# Mutating a minibinder against a lipoyl-binding domain-containing protein

The target is a lipoyl-binding domain-containing protein from Chloroflexota.

Target sequence: MKTIIGVEPPMIEVYAPKLFPTLSIYDTLTVEKWYVEENDVIQPGDLLVSLETPPGFFDIPTPPSITAPHHVIQILVAEGDQARLGDLLIRLEPFSVNEQA

Starting binder: QSRMEKILEALRELLEKDLSEEEFEEIMKELENGEVDDSLFKRVMKLLSEEDRKDFKMLFNFMKKQVEESQ

Backbone model:
């Protein structure tokens, strides 16, 4: 297979999700707790953040597309702050094995 | 508005989409009475579209938690 690849950093951006995809009633979320910090290296399946909604709390894990360690580049919404549906919450970047040494 | 009222508001929106008027009224009456048992859960799951079942499960679990905390 021959593929021409434009070389961009594979930044992974995690947005405030539509936690109830079939409902129209929740415009804002509150960040209850971050389980990670900027500059952390995270593993697939690690929890990122707990979000508070009017009916209850949701834990958000790393996206299922993440299958390798990632570096937390930036957290954009602090604990206790609100995010609107679709706001960017956190930026991740693949963690290079060569950078471990 | 209490967290229980927020949950019921969300359930009303969800169930209205999938249920007949008769089913909707009957089930909402049971939910509003706090009758959050496995029988009701299974009955509603059978009536919902596949896409609505995930949201219902989450809301129903939140309601059960609220009822337990009030006891």
């Amino acid at each position: 297979m021959k593929t021409i690849i434009g070389v961009e950093p594979p930044m992974i951006e995690v947005y405030a999700p539509k936690l109830f995809p079939t409902l129209s009633i929740y415009d804002t979320l509150t960040v209850e707790k971050w389980y990670v910090e900027e500059n952390d290296v995270i593993q697939p399946g690690d929890l990122l953040v707990s979000l508070e909604t009017p009916p209850g709390f949701f834990d958000i894990p790393t996206p299922p597309s993440i299958t390798a360690p990632h570096h937390v580049i930036q957290i954009l919404v602090a604990e206790g702050d609100q995010a609107r549906l679709g706001d960017l919450l956190i930026r991740l970047e693949p963690f290079s094995v060569n950078e471990q040494a | 508005q209490s967290r229980m009222e927020k949950i019921l508001e969300a359930l009303r929106e969800l169930l209205e989409k999938d249920l007949s008027e008769e089913e909707f009224e009957e089930i909402m009456k049971e939910l509003e009475n706090g009758e959050v048992d496995d029988s009701l859960f299974k009955r509603v799951m059978k009536l919902l579209s596949e896409e609505d079942r995930k949201d219902f499960k989450m809301l129903f679990n939140f309601m059960k938690k609220q009822v337990e905390e009030s006891q």

All structures and mutation effects here are inferred from computer predictions, not measured.

## p.Leu14Ile, p.Asp52Tyr and p.Asp55Ser

Q: How would binding shift if the binder took on these mutations?

A: It is predicted to weaken. Neither the starting binder nor this mutant has a reliable placement on the target, so contacts cannot explain why. The starting binder remains the reference, the design to beat.

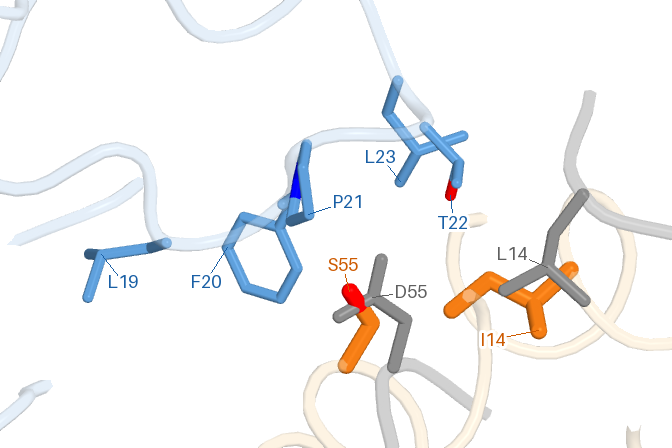
Binder mutations p.Asp55Ser and p.Leu14Ile near target Leu19 to Leu23, with old side chains gray, new ones orange and target residues blue. Dashes in these pictures mark polar contacts in a single prediction; the discussion ignores those that don't recur across predictions.

## p.Lys6His, p.Leu15Phe and p.Glu51Ala

Q: With these mutations, is binding tightened or loosened?

A: Greatly tightened, the prediction says, and a definite binding position emerges. In helix 1, His6 rests against target Pro54 and Pro55, and its backbone hydrogen-bonds to target Tyr26. Binder Phe15 makes no lasting contact, and Ala51, in helix 4, only grazes target Thr22. The credit cannot be divided, and all three enter the reference.

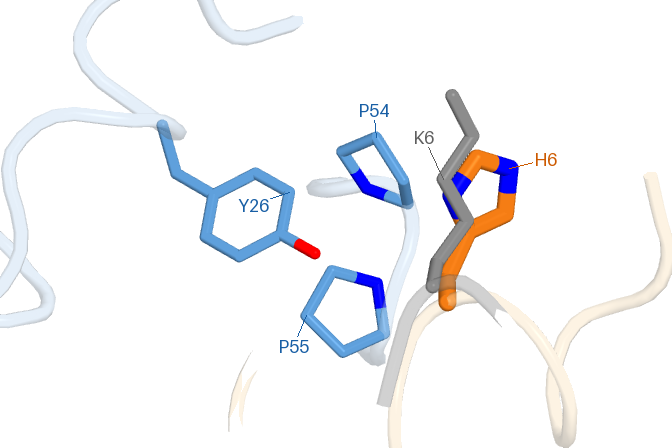
Binder p.Lys6His with target Tyr26, Pro54 and Pro55.

## p.Lys54Gln

Q: How does this mutation look for binding?

A: Promising: predicted binding improves. Neither side chain at this helix 4 position steadily touches the target. Elsewhere, binder Phe62 gains target Phe57, while binder Ala10 and Met58 lose their packing against target Tyr26 and Phe20, respectively. These shifts offer no clear explanation. Gln54 joins the reference.

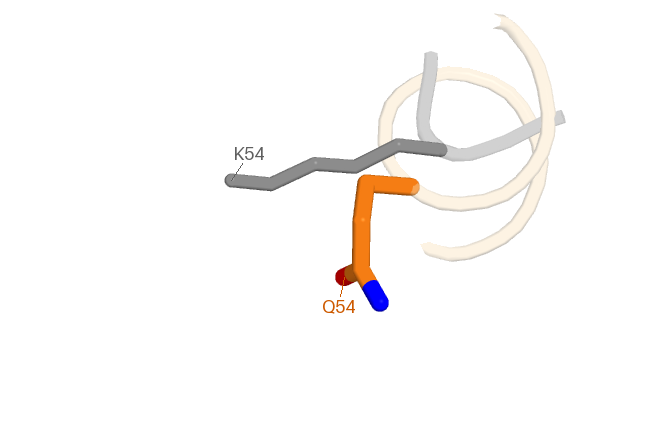
Binder p.Lys54Gln, with no target residue near enough to draw.

## p.Arg3Val, p.Asp55Phe and p.Met58Tyr

Q: Would this mutant bind more weakly than the reference, or more strongly?

A: Far more weakly, by prediction, with no dependable placement. In the reference, binder Arg3 forms a salt bridge with target Glu52, Asp55 hydrogen-bonds to target Thr22, and Met58 lies against target Phe58. Valine and phenylalanine cannot supply those polar bonds, a plausible cause, though no mutation is tested alone. The reference stands.

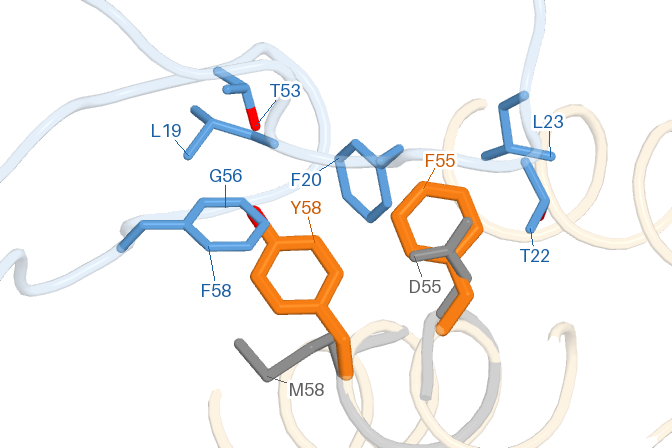
Binder p.Asp55Phe and p.Met58Tyr, overlaid on the reference pose, near target Phe20, Thr22 and Phe58.

## p.Ala10Gly

Q: Does this mutant hold the target more tightly?

A: Yes, in the model. Binder Ala10 merely brushes target Leu23, Ile25 and Tyr26, whereas the Gly10 backbone hydrogen-bonds to Tyr26. Glycine usually destabilizes a helix, but shedding the methyl group may let helix 1 approach more closely. Binder Arg3 gains target Gly56 and binder Glu9 gains target Ile25, although His6 leaves target Pro55. Gly10 is kept.

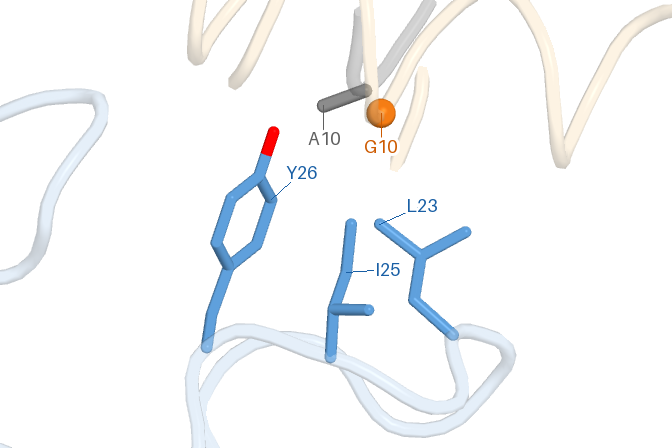
Binder p.Ala10Gly with target Leu23, Ile25 and Tyr26.

## p.Glu9Asp, p.Glu13Ile and p.Asp52His

Q: Might this mutant be expected to bind more poorly?

A: No; it is expected to bind better. Binder position 13 gives up hydrogen bonds to target Ser24 and, as isoleucine, nestles against target Leu23 and Ile25, plausibly a better match for those greasy side chains. The shorter Asp9 only skims target Ile25 and Tyr26, and His52 replaces a hydrogen bond to target Thr22 with packing. Binder Asp55 and Leu59 gain target Leu23 and Tyr26, respectively, while Lys17 loses its bond to the Thr22 backbone. All three mutations carry forward, their separate contributions unknown.

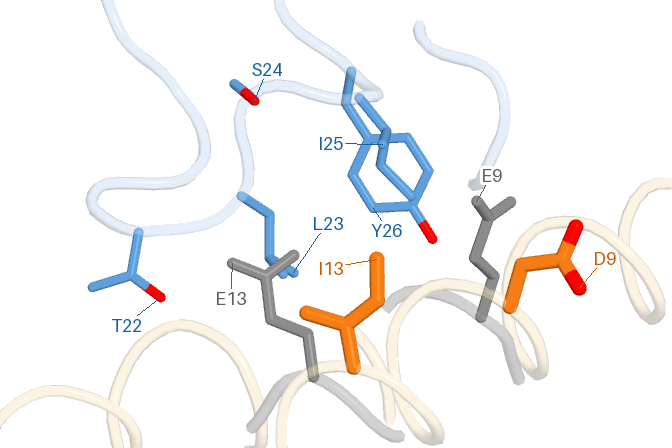
Binder p.Glu13Ile and p.Glu9Asp beside target Thr22 to Tyr26.

## p.Arg3Ala, p.Ile7Phe and p.Leu59Phe

Q: How would binding shift with these mutations?

A: It is predicted to weaken sharply, leaving no credible pose. Alanine cannot reproduce the bonds from binder Arg3 to target Glu52 and the backbone of Thr53 and Pro54. Binder Ile7 and Leu59 both sit against target Pro55, where larger rings might crowd each other. The reference is unchanged.

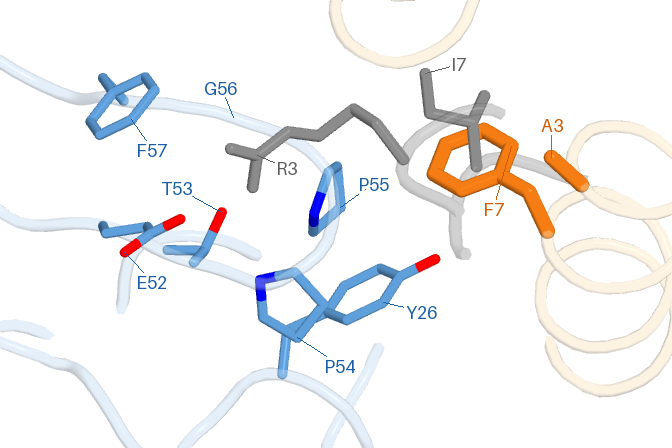
Binder p.Arg3Ala and p.Ile7Phe, overlaid on the reference pose, with target Tyr26 and Glu52 to Phe57.

## p.Asp9Arg, p.Leu59His and p.Phe62Leu

Q: Do these mutations tighten or loosen binding?

A: They loosen it greatly in the model, and the placement becomes uncertain. Binder Asp9 has little contact to lose, but Leu59 meets target Phe20, Tyr26 and Pro55, and Phe62 covers target Phe20, Pro55, Gly56 and Phe58. A polar histidine and a smaller leucine may suit this hydrophobic surface poorly. None is kept.

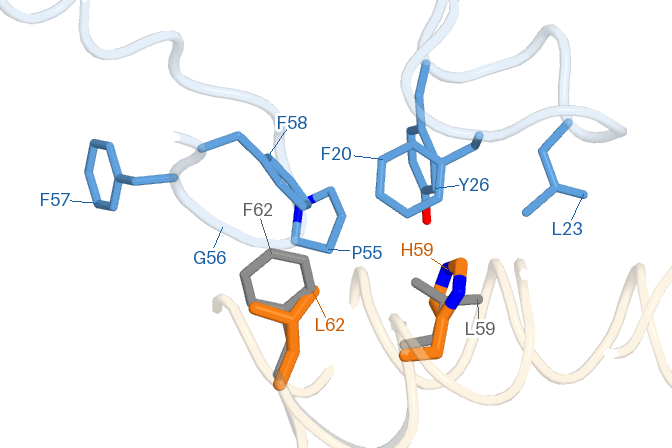
Binder p.Phe62Leu and p.Leu59His near target Phe20, Tyr26, Pro55 and Phe58.

## p.His6Tyr, p.Ile7Phe and p.Leu59Val

Q: How does this combination look for binding?

A: Very poor; predicted binding deteriorates and no firm pose remains. The binder side chains facing target Pro54 and Pro55 from helix 1 grow, while the one facing Pro55 from helix 4 shortens. Crowding or a gap could each be responsible. The reference stays.

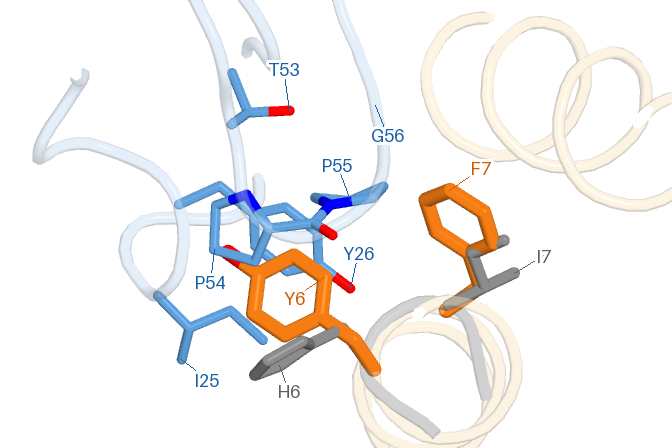
Binder p.His6Tyr and p.Ile7Phe, overlaid on the reference pose, near target Tyr26, Pro54 and Pro55.

## p.Leu11Phe, p.Leu14Ile and p.Asp37Ser

Q: Would this mutant bind more weakly or more strongly?

A: Probably neither; the predictions are roughly equal. Binder positions 11, in helix 1, and 37, in a loop, make no consistent target contact before or after. Ile14 touches target Leu23 just as the similarly sized Leu14 does, and binder Leu59 now reaches it too. The reference is retained.

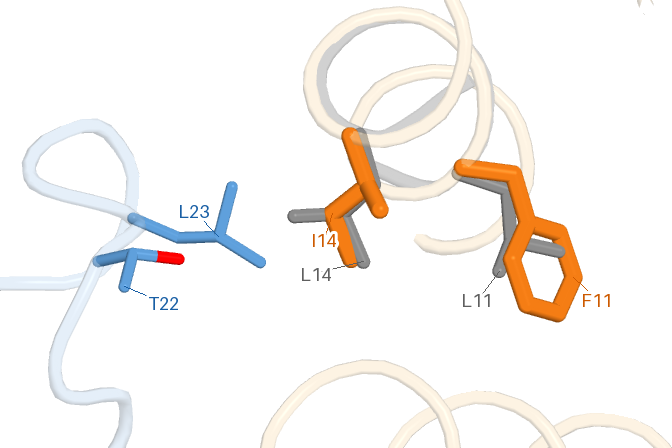
Binder p.Leu14Ile and p.Leu11Phe with target Thr22 and Leu23.

## p.Arg3Glu

Q: Does this mutant grip the target more tightly?

A: No; its predicted grip loosens greatly. Binder Glu3 still touches target Pro55 and Gly56, but loses the salt bridge to Glu52, the hydrogen bonds to the Thr53 and Pro54 backbone, and the packing on Phe57. Helix 4 gains contacts with target Leu19 and Pro21, while binder Ile13 and Leu59 lose target Ile25 and Tyr26, respectively. This lone mutation suggests that arginine's positive charge and hydrogen-bond donors matter, so Arg3 stays.

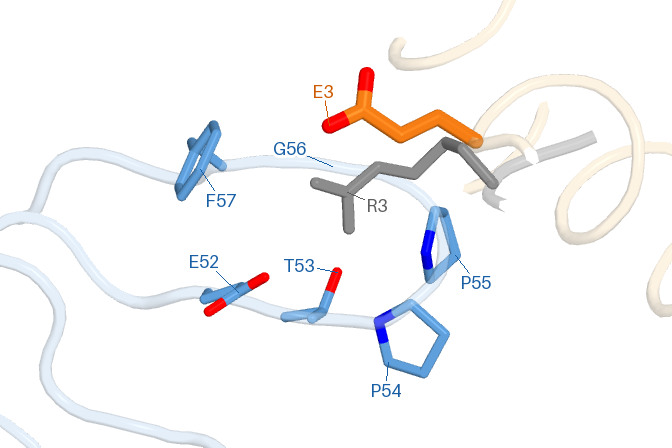
Binder p.Arg3Glu with target Glu52 to Phe57.

## p.Ile13Met

Q: Might this mutant be expected to bind more poorly?

A: Yes, poorer binding is expected. Binder Met13 keeps target Leu23 and Ile25 as partners, though binder Leu59 loses target Tyr26. Compact, branched isoleucine may fit more snugly than flexible methionine. Ile13 remains.

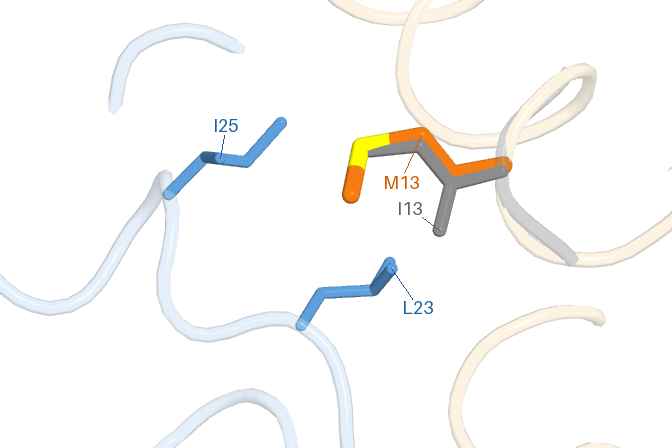
Binder p.Ile13Met with target Leu23 and Ile25.

## p.Asp55Gln, p.Met58Trp and p.Phe62Trp

Q: How would binding shift if the binder took these on?

A: It would weaken greatly, by prediction, with no trustworthy pose. All three helix 4 residues contact target Phe20 in the reference. The tryptophans may overfill that space, and the longer, neutral glutamine may miss Asp55's hydrogen bonds to target Thr22. None carries forward.

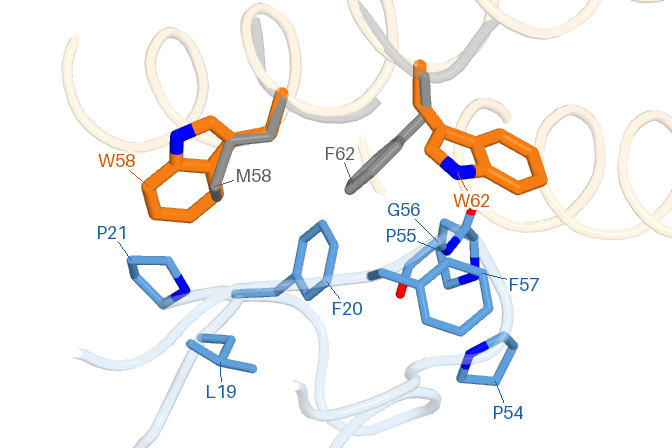
Binder p.Phe62Trp and p.Met58Trp, overlaid on the reference pose, near target Phe20, Pro55 and Phe57.

## p.Leu14Arg, p.Asp55Glu and p.Phe62Met

Q: With these mutations, is binding tightened or loosened?

A: Much loosened, according to the model, which no longer settles on a placement. Binder Arg14 puts a charge where leucine meets target Leu23, Glu55 lengthens the acid that bonds to target Thr22, and Met62 removes a ring beside target Phe20 and Phe58. Any could contribute. The reference holds.

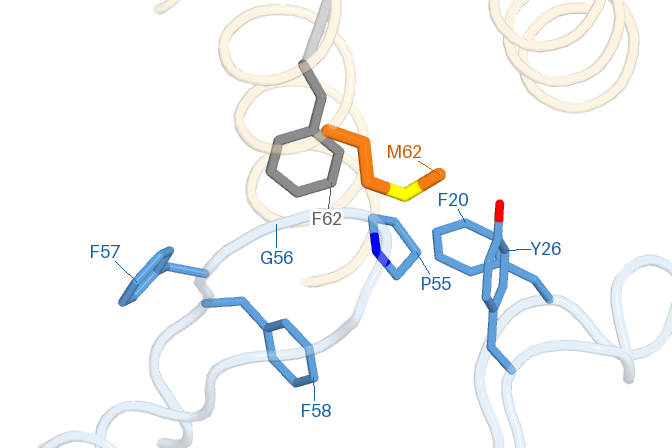
Binder p.Phe62Met near target Phe20, Pro55, Gly56 and Phe58.

## p.Leu14Phe

Q: How does this mutation look for binding?

A: Very poor: predicted binding falls steeply, and the pose becomes unreliable. Binder Leu14 lies against target Leu23, and isoleucine seems tolerated there, so hydrophobicity alone appears insufficient. The ring may simply be too bulky. Leu14 stays.

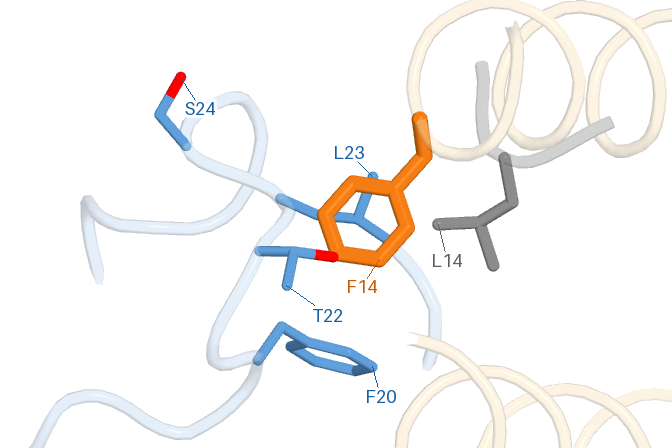
Binder p.Leu14Phe, overlaid on the reference pose, with target Phe20, Thr22, Leu23 and Ser24.

## p.Arg3Tyr, p.Asp55Gly and p.Met58Arg

Q: Would this mutant bind more weakly than the reference, or more strongly?

A: Far more weakly, the prediction says, with no convincing placement. Binder Tyr3 cannot form a salt bridge with target Glu52, Gly55 has no side chain to offer target Thr22, and Arg58 brings charge to the site facing target Phe20 and Phe58. These possible causes cannot be separated. The reference is kept.

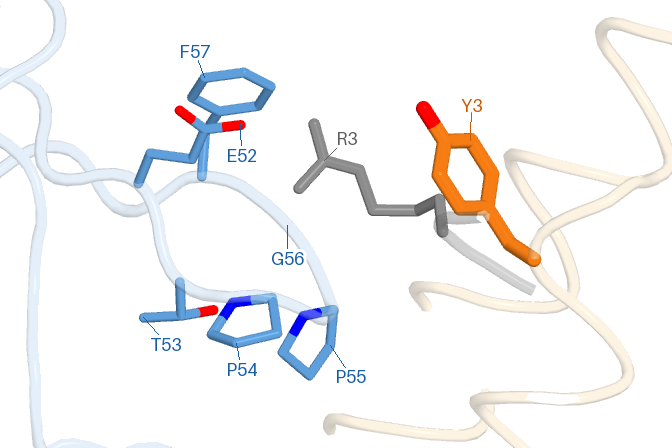
Binder p.Arg3Tyr, overlaid on the reference pose, with target Glu52 to Phe57.

## What this target wants from a binder

The best design carries p.Lys6His, p.Glu9Asp, p.Ala10Gly, p.Glu13Ile, p.Leu15Phe, p.Glu51Ala, p.Asp52His and p.Lys54Gln. It has a confidently modelled interface and is predicted to bind far better than the starting binder.

Final binder: QSRMEHILDGLRILFEKDLSEEEFEEIMKELENGEVDDSLFKRVMKLLSEAHRQDFKMLFNFMKKQVEESQ

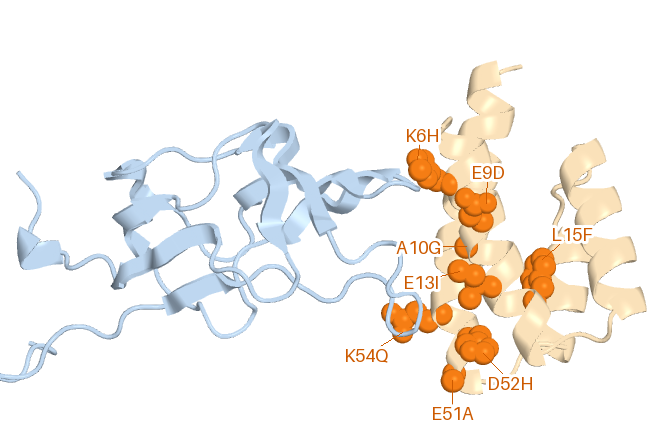
The final complex, with the target pale blue, the binder pale orange and side chains that differ from the start as orange spheres.

On binder helix 1, the predictions favor Arg3 reaching target Glu52 and the neighboring backbone, and Gly10 leaving room for a backbone bond to target Tyr26. They favor isoleucine at 13 against target Leu23 and Ile25, and leucine or isoleucine at 14. Binder His6 and Ile7 meet target Pro54 and Pro55, respectively.

On helix 4, they favor the short, acidic Asp55 bonding to target Thr22, with His52 alongside, and hydrophobic Met58, Leu59 and Phe62 covering the surface around target Phe20, Pro55 and Phe58. These residues, like His6 and Ile7, are only ever changed in combination, so their individual importance is less certain.

The predictions argue against an acid at binder position 3, methionine at 13 and a bulky ring at 14, and more tentatively against resizing the hydrophobic contact residues or making them polar.